Researcher: The target is the iron-sulfur cluster assembly protein CyaY from Buchnera aphidicola: MKKNNSNPLKINEYHTLVNKLFLLIEENIDKNQEKCDIDCELHHNMLIINLNNTNQVIINKQESLKQIWLATKKNGYHFEYINKQWICNRTKKDFWNVLQESCVYQTNKCIQFLKNIY

The starting minibinder is: QKESTRRAIKEIEEVSSEVLKKIKDKERRAEKQKLVNKFFELLYKELGKNKKFLKIIRAFSDVLRGMLENDDDPEDIIDFLLSLLSEVRKEEQ

Structure prediction before any mutation:
Amino acid sequence: MKKNNSNPLKINEYHTLVNKLFLLIEENIDKNQEKCDIDCELHHNMLIINLNNTNQVIINKQESLKQIWLATKKNGYHFEYINKQWICNRTKKDFWNVLQESCVYQTNKCIQFLKNIY
Amino acid sequence: QKESTRRAIKEIEEVSSEVLKKIKDKERRAEKQKLVNKFFELLYKELGKNKKFLKIIRAFSDVLRGMLENDDDPEDIIDFLLSLLSEVRKEEQ
């Protein structure tokens, strides 16, 4: 029986990757707070992004599945770590593209997320 | 203040009840029902203690309704709701 090599993460590796992801999201938002009406609140199991006081993006850990979930009023996405990227298992979209799409519309194209912050 | 929070909780109750009915497996539905009941017990205990809960509850109610309208997997919707439990238990002292 062939293991699914796209999801052989150990739990320690999952946590390291998720912590790194959440840190990058926070850094992106911090750099844009003066320009954009956006902030985030980091909680133990999730990160909540507030957009213009009326919309939220919730990014939460699904530890048992080793997934990251991103949810908005309109859509929910489930991401698996594949080939060093968080990829949605239904749409095949990259996490950062989904996050960008979810936030850009609500902030009047004010914010742009970068995977690598110089 | 308190009325806005109770309206959001009532909405979460309605959405969760509707979602639970969509779980076909009786045993799994009963399991999720127990967890949802526990969730609300803890939520009501913490109501009024932490103003952060109002913002979180509102965000969850909106997102849960969206997931239900998108016909997402009912167990995923319940698991998303239950993820709030970890925040309730991790309230700072």

Modeller: Every structure and binding outcome here is a computed prediction, not a measurement.

Researcher: The first step is A59L/D76E/S83G/L84M. In binder helix 3, A59 rests on target Q56. In helix 4, D76 lies against target W69, while S83 and L84 graze target M46. Does predicted affinity rise or fall?

Modeller: It falls, so the starting design remains our reference. No reliable complex emerges, and no single mutation can be blamed.

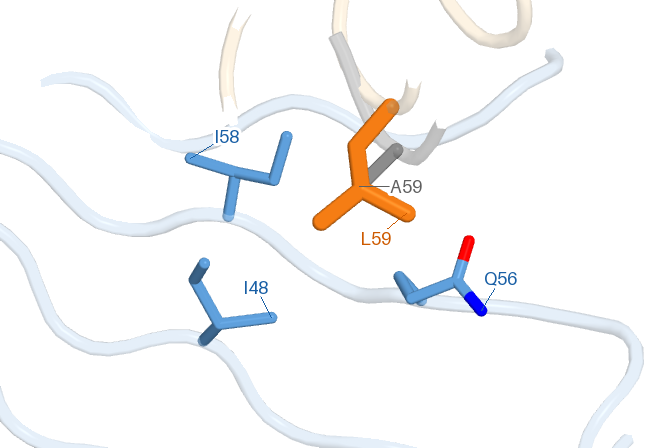
A59L near target I48, Q56 and I58, with the old side chain gray, the new one orange and target residues blue. The close-ups each come from a single predicted structure, whose polar contacts are dashed; a bond that most other predictions lack is treated as absent in the text.

Researcher: Binder F60, in helix 3, sits against target M46 and I58. Which direction does predicted binding move with F60R?

Modeller: Downward, with no dependable placement on the target. Those strand residues form a hydrophobic patch, which probably suits an aromatic ring better than a charged group that needs water or polar partners.

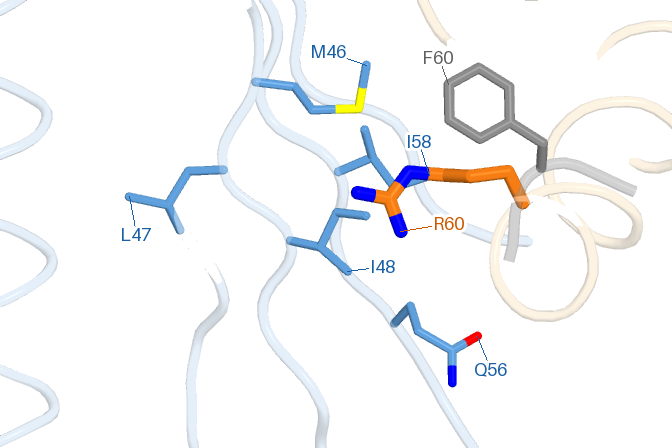
F60R laid onto the earlier pose, with target M46, L47, I48, Q56 and I58.

Researcher: Binder K52, also in helix 3, only brushes target H43. True or false: K52R is predicted to cost some binding.

Modeller: False; predicted binding improves, and this becomes the reference. R52 has no persistent target contact, so local chemistry doesn't explain the gain. Elsewhere, binder N70 meets target K74, D76 forms a salt bridge with target R90, and S83 hydrogen-bonds to target N60.

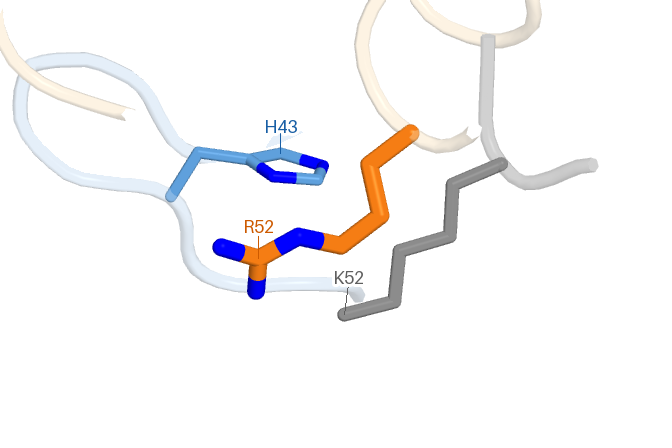
K52R beside target H43.

Researcher: Binder D62, G66 and M67 in helix 3 skim target K73, and K90 in helix 4 skims target H44. How is modelled binding affected by D62S/G66W/M67K/K90Q?

Modeller: Very negatively, and no credible arrangement is found. Tryptophan may crowd the space glycine leaves, or the new lysine may repel target K73, but these effects aren't separated.

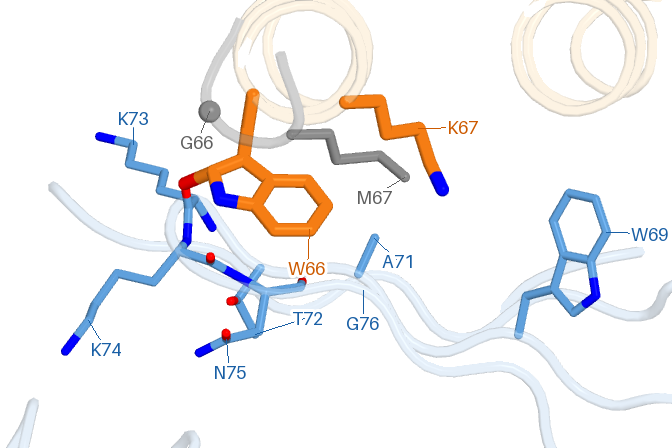
G66W and M67K near target W69, A71 and T72 through G76.

Researcher: In binder helix 3, K55 forms a salt bridge with target E41, I56 contacts target H43 and M46, and F60 covers target M46 and I58. Is predicted binding gained or reduced with K55D/I56L/F60L?

Modeller: Greatly reduced, leaving the pose uncertain. Aspartate would face a like charge at target E41, and leucine offers less surface than F60. Either could matter, and I56L can't be judged in this company.

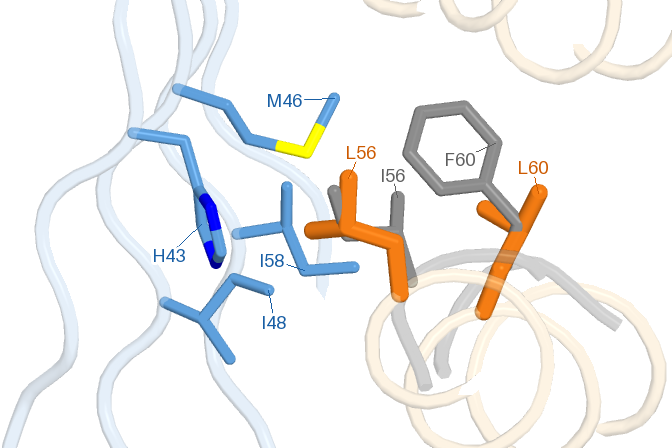
I56L and F60L with target H43, M46, I48 and I58.

Researcher: Binder I56 still meets target H43 and M46, and A59 touches target I48. In helix 4, F80 contacts target I58 and A71, and E87 hydrogen-bonds to the backbone of target N45 and M46. Would you expect I56V/A59V/F80Q/E87G to bind more strongly or weakly?

Modeller: More weakly, by prediction, with no trustworthy pose. Removing both an aromatic ring and a hydrogen-bonding carboxylate is a plausible cause, though the valines may contribute.

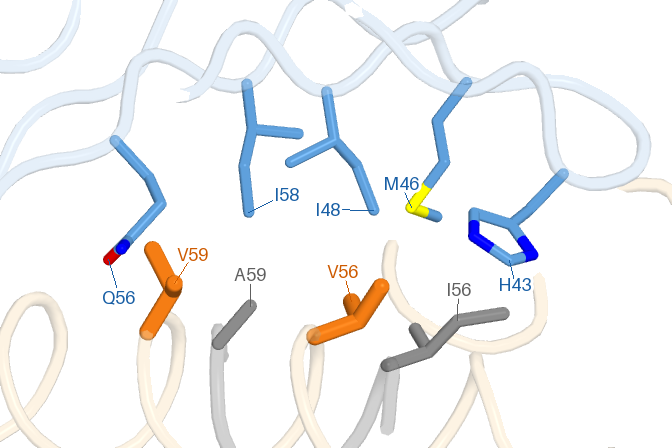
I56V and A59V with target H43, M46, I48, Q56 and I58.

Researcher: D76E/S86T/E87P/K90R lies entirely in binder helix 4. D76 pairs with target R90, E87 grips target H44 through M46, and S86 and K90 graze target N45. Does the variant gain or lose predicted affinity?

Modeller: It loses affinity, and its placement is unresolved. Proline is a suspect, since it removes E87's hydrogen-bonding group and tends to disrupt helices, but it isn't tested alone.

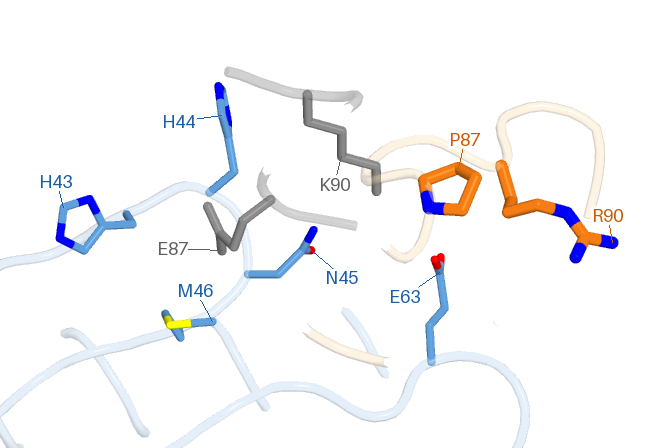
E87P and K90R laid onto the earlier pose, with target H43 through M46 and E63.

Researcher: Binder I56 leans on target H43 and M46, while D62 just reaches target Q56 and K73. Which way does computed binding move with I56L/D62N?

Modeller: Upward, and both mutations enter the reference. L56 contacts target H43 and I48, and N62 hydrogen-bonds to target Q56. An amide can both donate and accept hydrogen bonds, which may suit that glutamine, though leucine's shape could also help. Target R90 switches its salt bridge from binder D76 to D72.

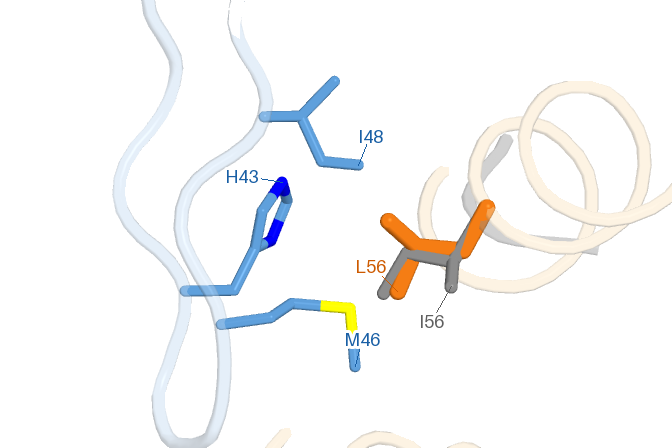
I56L with target H43, M46 and I48.

Researcher: In binder helix 4, D79 has no lasting target contact and K90 rests on target H44. True or false: D79E/K90E would cost predicted binding.

Modeller: False; it stays about level in the prediction, and the reference stands. E79 grazes target Q62, and E90 still rests on target H44. Charge at binder position 90 therefore seems to matter little.

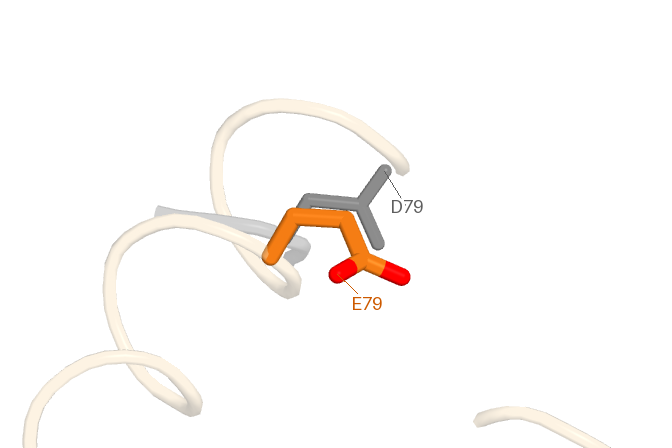
D79E, with no target residue close enough to be drawn.

Researcher: Binder F60 continues to cover target M46 and I58. How does F60S affect predicted binding?

Modeller: Very negatively, with no convincing complex. A small polar serine would leave that patch uncovered. Together with F60R, this suggests the position needs a large hydrophobic side chain.

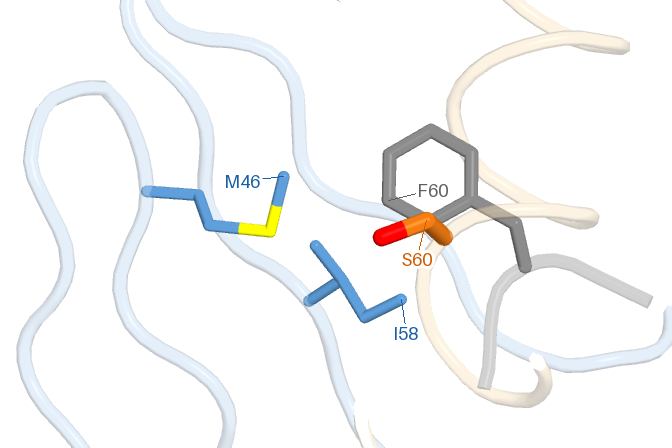
F60S with target M46 and I58.

Researcher: Next is N50S/K55R/L68A/K90L. Binder N50, in a loop, and L68, in helix 3, have no regular target contact. K55 pairs with target E41, and K90 touches target H44. Is modelled binding gained or reduced?

Modeller: Gained, and all four are carried forward. R55 keeps the salt bridge, L90 keeps the histidine contact, and S50 and A68 stay off the target. Arginine pairs well with carboxylates and leucine can lie against a ring, but these similar contacts don't reveal what helps.

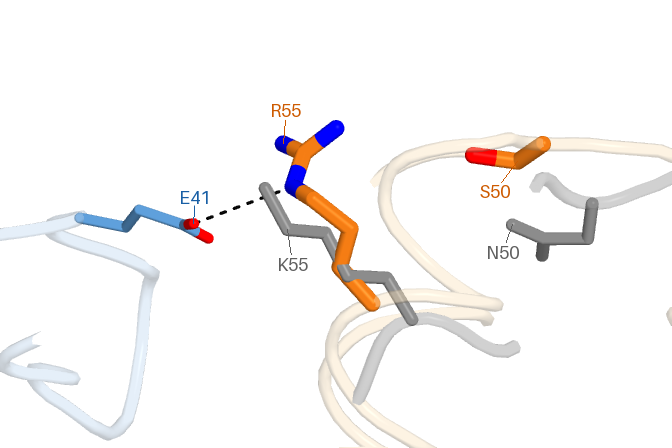
K55R and N50S, with target E41.

Researcher: Binder S4, in helix 1, is off the interface. Loop residue D72 hydrogen-bonds to target H78, and S83 brushes target M46 and N60. Should S4K/D72A/S83A give a stronger or weaker predicted binder?

Modeller: Much stronger in the prediction, making it the reference. K4 stays off the target, A72 skims target K74 and N75, and A83 remains a light contact. Elsewhere, binder R52 and N62 gain hydrogen bonds to the backbone of target L42 and N53 respectively, and L56 reaches target M46, although some other packing is lost. The alanines may let the binder settle differently, but no mutation is isolated.

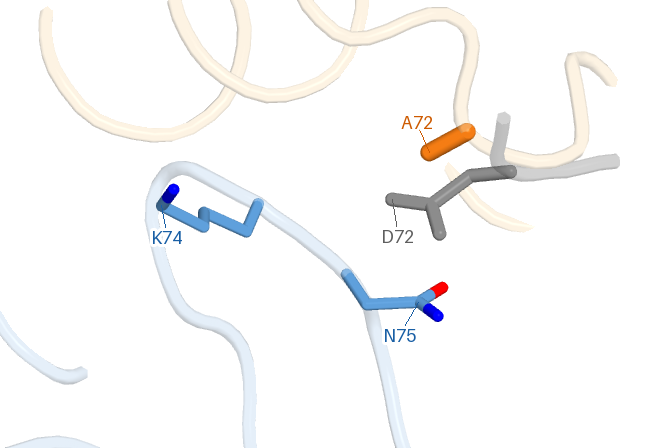
D72A near target K74 and N75, with the old binder laid onto the new pose.

Researcher: Binder R52 bonds to the target L42 backbone, R55 pairs with target E41, and V63 nestles among target Q56, I58, A71 and T72. E87 bonds to the target backbone from H44 to M46. Does R52W/R55K/V63I/E87D gain or lose predicted affinity?

Modeller: It loses a great deal. K55 keeps the salt bridge, I63 adds target V57, and W52 lies against target E41, H43 and I48. However, the backbone hydrogen bonds from binder positions 52 and 87 vanish, and D87 touches only target M46. Aspartate is probably too short, and the added packing apparently doesn't compensate.

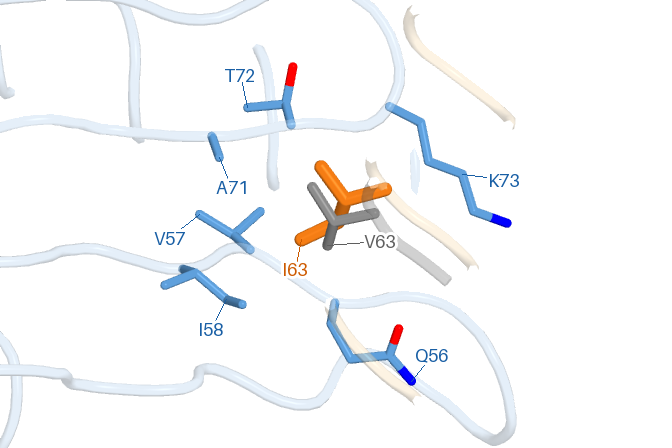
V63I with target Q56, V57, I58, A71, T72 and K73.

Researcher: Besides its backbone bond, binder R52 touches target H43, and D76 again pairs with target R90. Which direction does predicted binding take with R52Q/D76N?

Modeller: Downward. Q52 keeps target H43 but loses the bond to target L42. N76 trades the salt bridge for hydrogen bonds to target H78 and the G76 backbone. These neutral amides may lack the reach or charge that the sites favor.

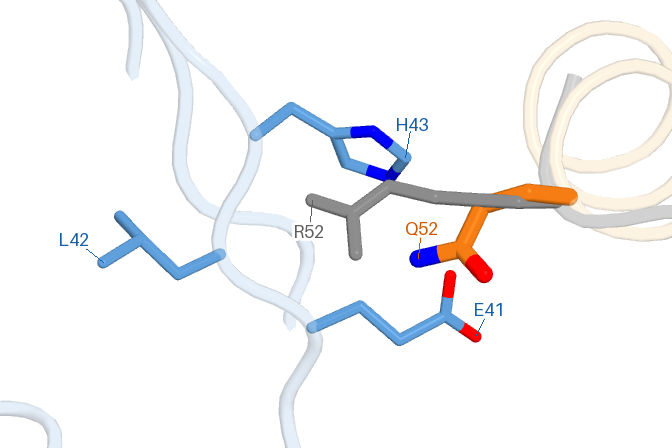
R52Q with target E41, L42 and H43.

Researcher: Binder L56 contacts target H43, M46 and I48, and F80 spreads over target W69, L70, A71, G76 and H78. G66 grazes target K73, and E91 grazes target H43. True or false: L56Y/G66E/F80E/E91N is expected to cost binding.

Modeller: True; the predicted loss is large, with no reliable pose. Putting a carboxylate on F80's largely nonpolar site is a likely contributor, and tyrosine may crowd binder position 56.

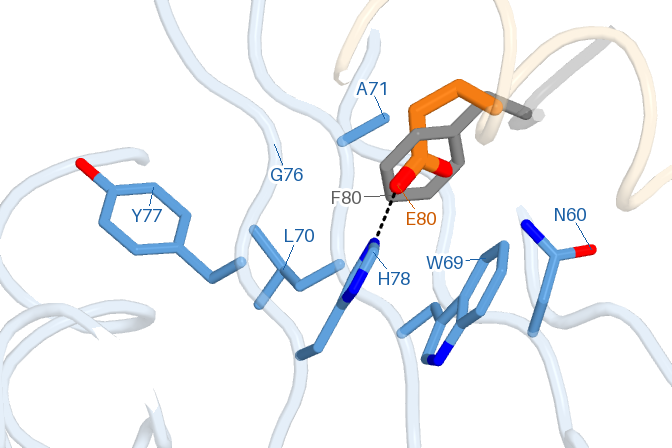
F80E with target N60, W69, L70, A71, G76, Y77 and H78.

Researcher: Binder L56 has those same partners, and S86 hydrogen-bonds to target N45. How is computed binding affected by L56F/S86L?

Modeller: Negatively. F56 retains leucine's partners, while L86 touches target N45 but has no side-chain group for hydrogen bonding. That lost bond, or a poorer fit of the ring, could be responsible.

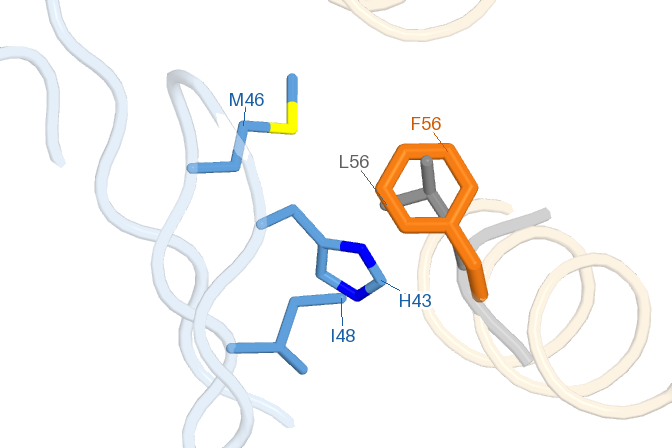
L56F with target H43, M46 and I48.

Researcher: Binder D25 in a loop, F53 in helix 3 and E75 in helix 4 all lack steady target contacts. Is predicted binding gained or reduced with D25E/F53I/E75N?

Modeller: Reduced, though the replacements also stay off the target. Some contacts appear elsewhere, but binder L56 loses target M46, and E87 loses its bond to that residue's backbone. An indirect shift of the helices is possible, but the cause is unclear.

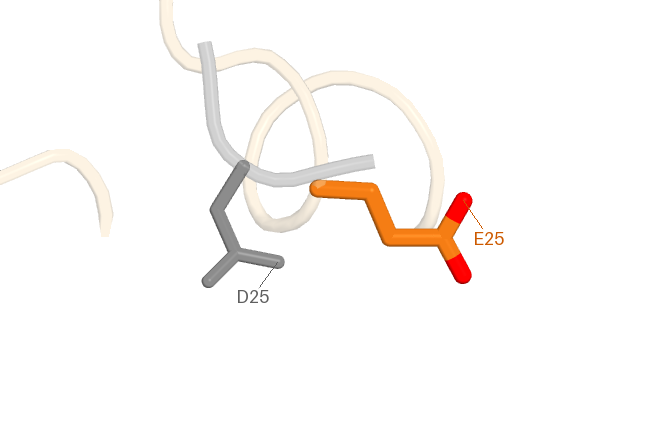
D25E, with the old binder laid onto the new pose and no target residue close enough to be drawn.

Researcher: Binder G66 lightly touches target K73, and S86 bonds to target N45. Would you predict a stronger or weaker binder from G66E/S86N?

Modeller: Weaker, as modelled. E66 lies against target K73 without forming a salt bridge, and N86 loses hold of target N45. Binder N62 also lets go of target N53 and T54. Small side chains may fit better at the two mutated positions.

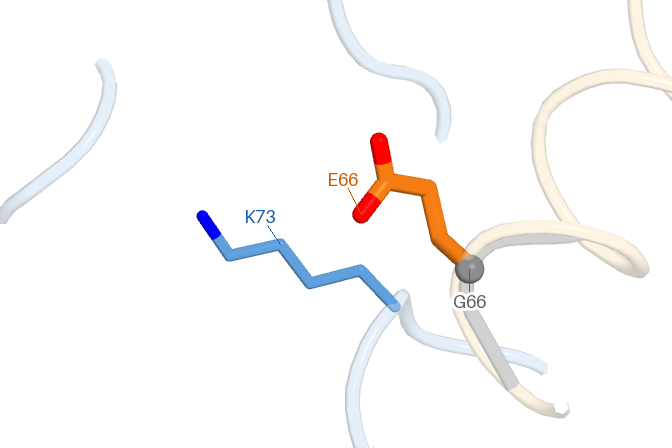
G66E beside target K73.

Researcher: Binder L56 sits on target H43, M46 and I48. M67 contacts target K73 and N75, with a backbone-to-backbone hydrogen bond to the former. A83 skims target M46, and E91 skims target H43. Does L56S/M67Y/A83G/E91D gain or lose predicted affinity?

Modeller: It loses heavily. S56 only grazes its site, G83 scarcely reaches target M46, and D91 has no stable contact. Y67 moves to target W69, A71 and G76 and hydrogen-bonds to target H78, while binder N70 releases target K73 and K74. Lost hydrophobic cover and a disturbed loop contact may both contribute.

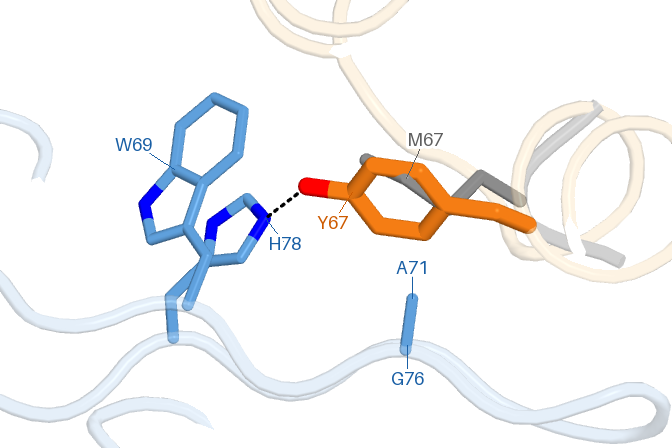
M67Y with target W69, A71, G76 and H78, the old binder laid onto the new pose.

Researcher: Which design comes out best, and what does this target want?

Modeller: The best is the reference reached with S4K/D72A/S83A, which also carries K52R, I56L/D62N and N50S/K55R/L68A/K90L. Its interface is modelled with confidence, and it is predicted to bind far better than the start: QKEKTRRAIKEIEEVSSEVLKKIKDKERRAEKQKLVNKFFELLYKELGKSKRFLRLIRAFSNVLRGMAENDADPEDIIDFLLALLSEVRLEEQ

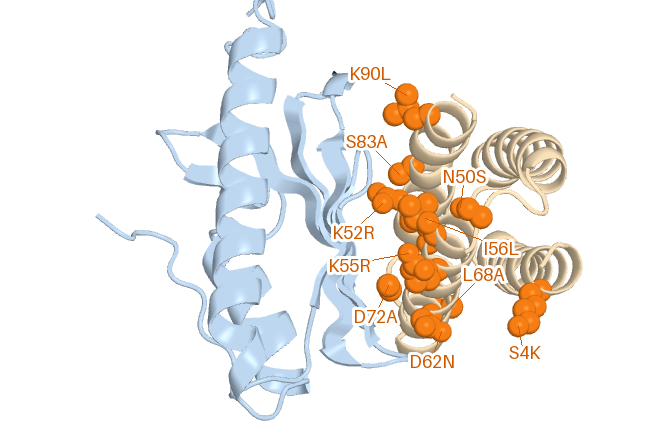
The whole final complex, with the target pale blue, the binder pale orange and side chains that differ from the start as orange spheres.

Modeller: The predictions favor hydrophobic side chains from binder helices 3 and 4 against the target's strands. The clearest case is F60 over target M46 and I58. Alongside it, they favor leucine at binder position 56 beside target I48, a compact V63 near target A71, and aromatic F80 by target W69, although that evidence comes from combined mutations.

Around this core, the predictions favor polar groups of the right length and charge. Binder R52 reaches the target L42 backbone, R55 pairs with target E41, and D76 pairs with target R90. Binder N62 bonds to target Q56, S86 to target N45, and E87 to the target backbone from H44 to M46. Binder M67 and N70 hold the loop at target K73, while position 90 is comparatively tolerant.

They argue against charged or small polar residues in the hydrophobic core, a shortened E87, bulk at binder position 66, and glycine or proline substitutions in helix 4. Added packing at the expense of backbone hydrogen bonds is also disfavored, and even mutations away from the interface can lower predicted binding.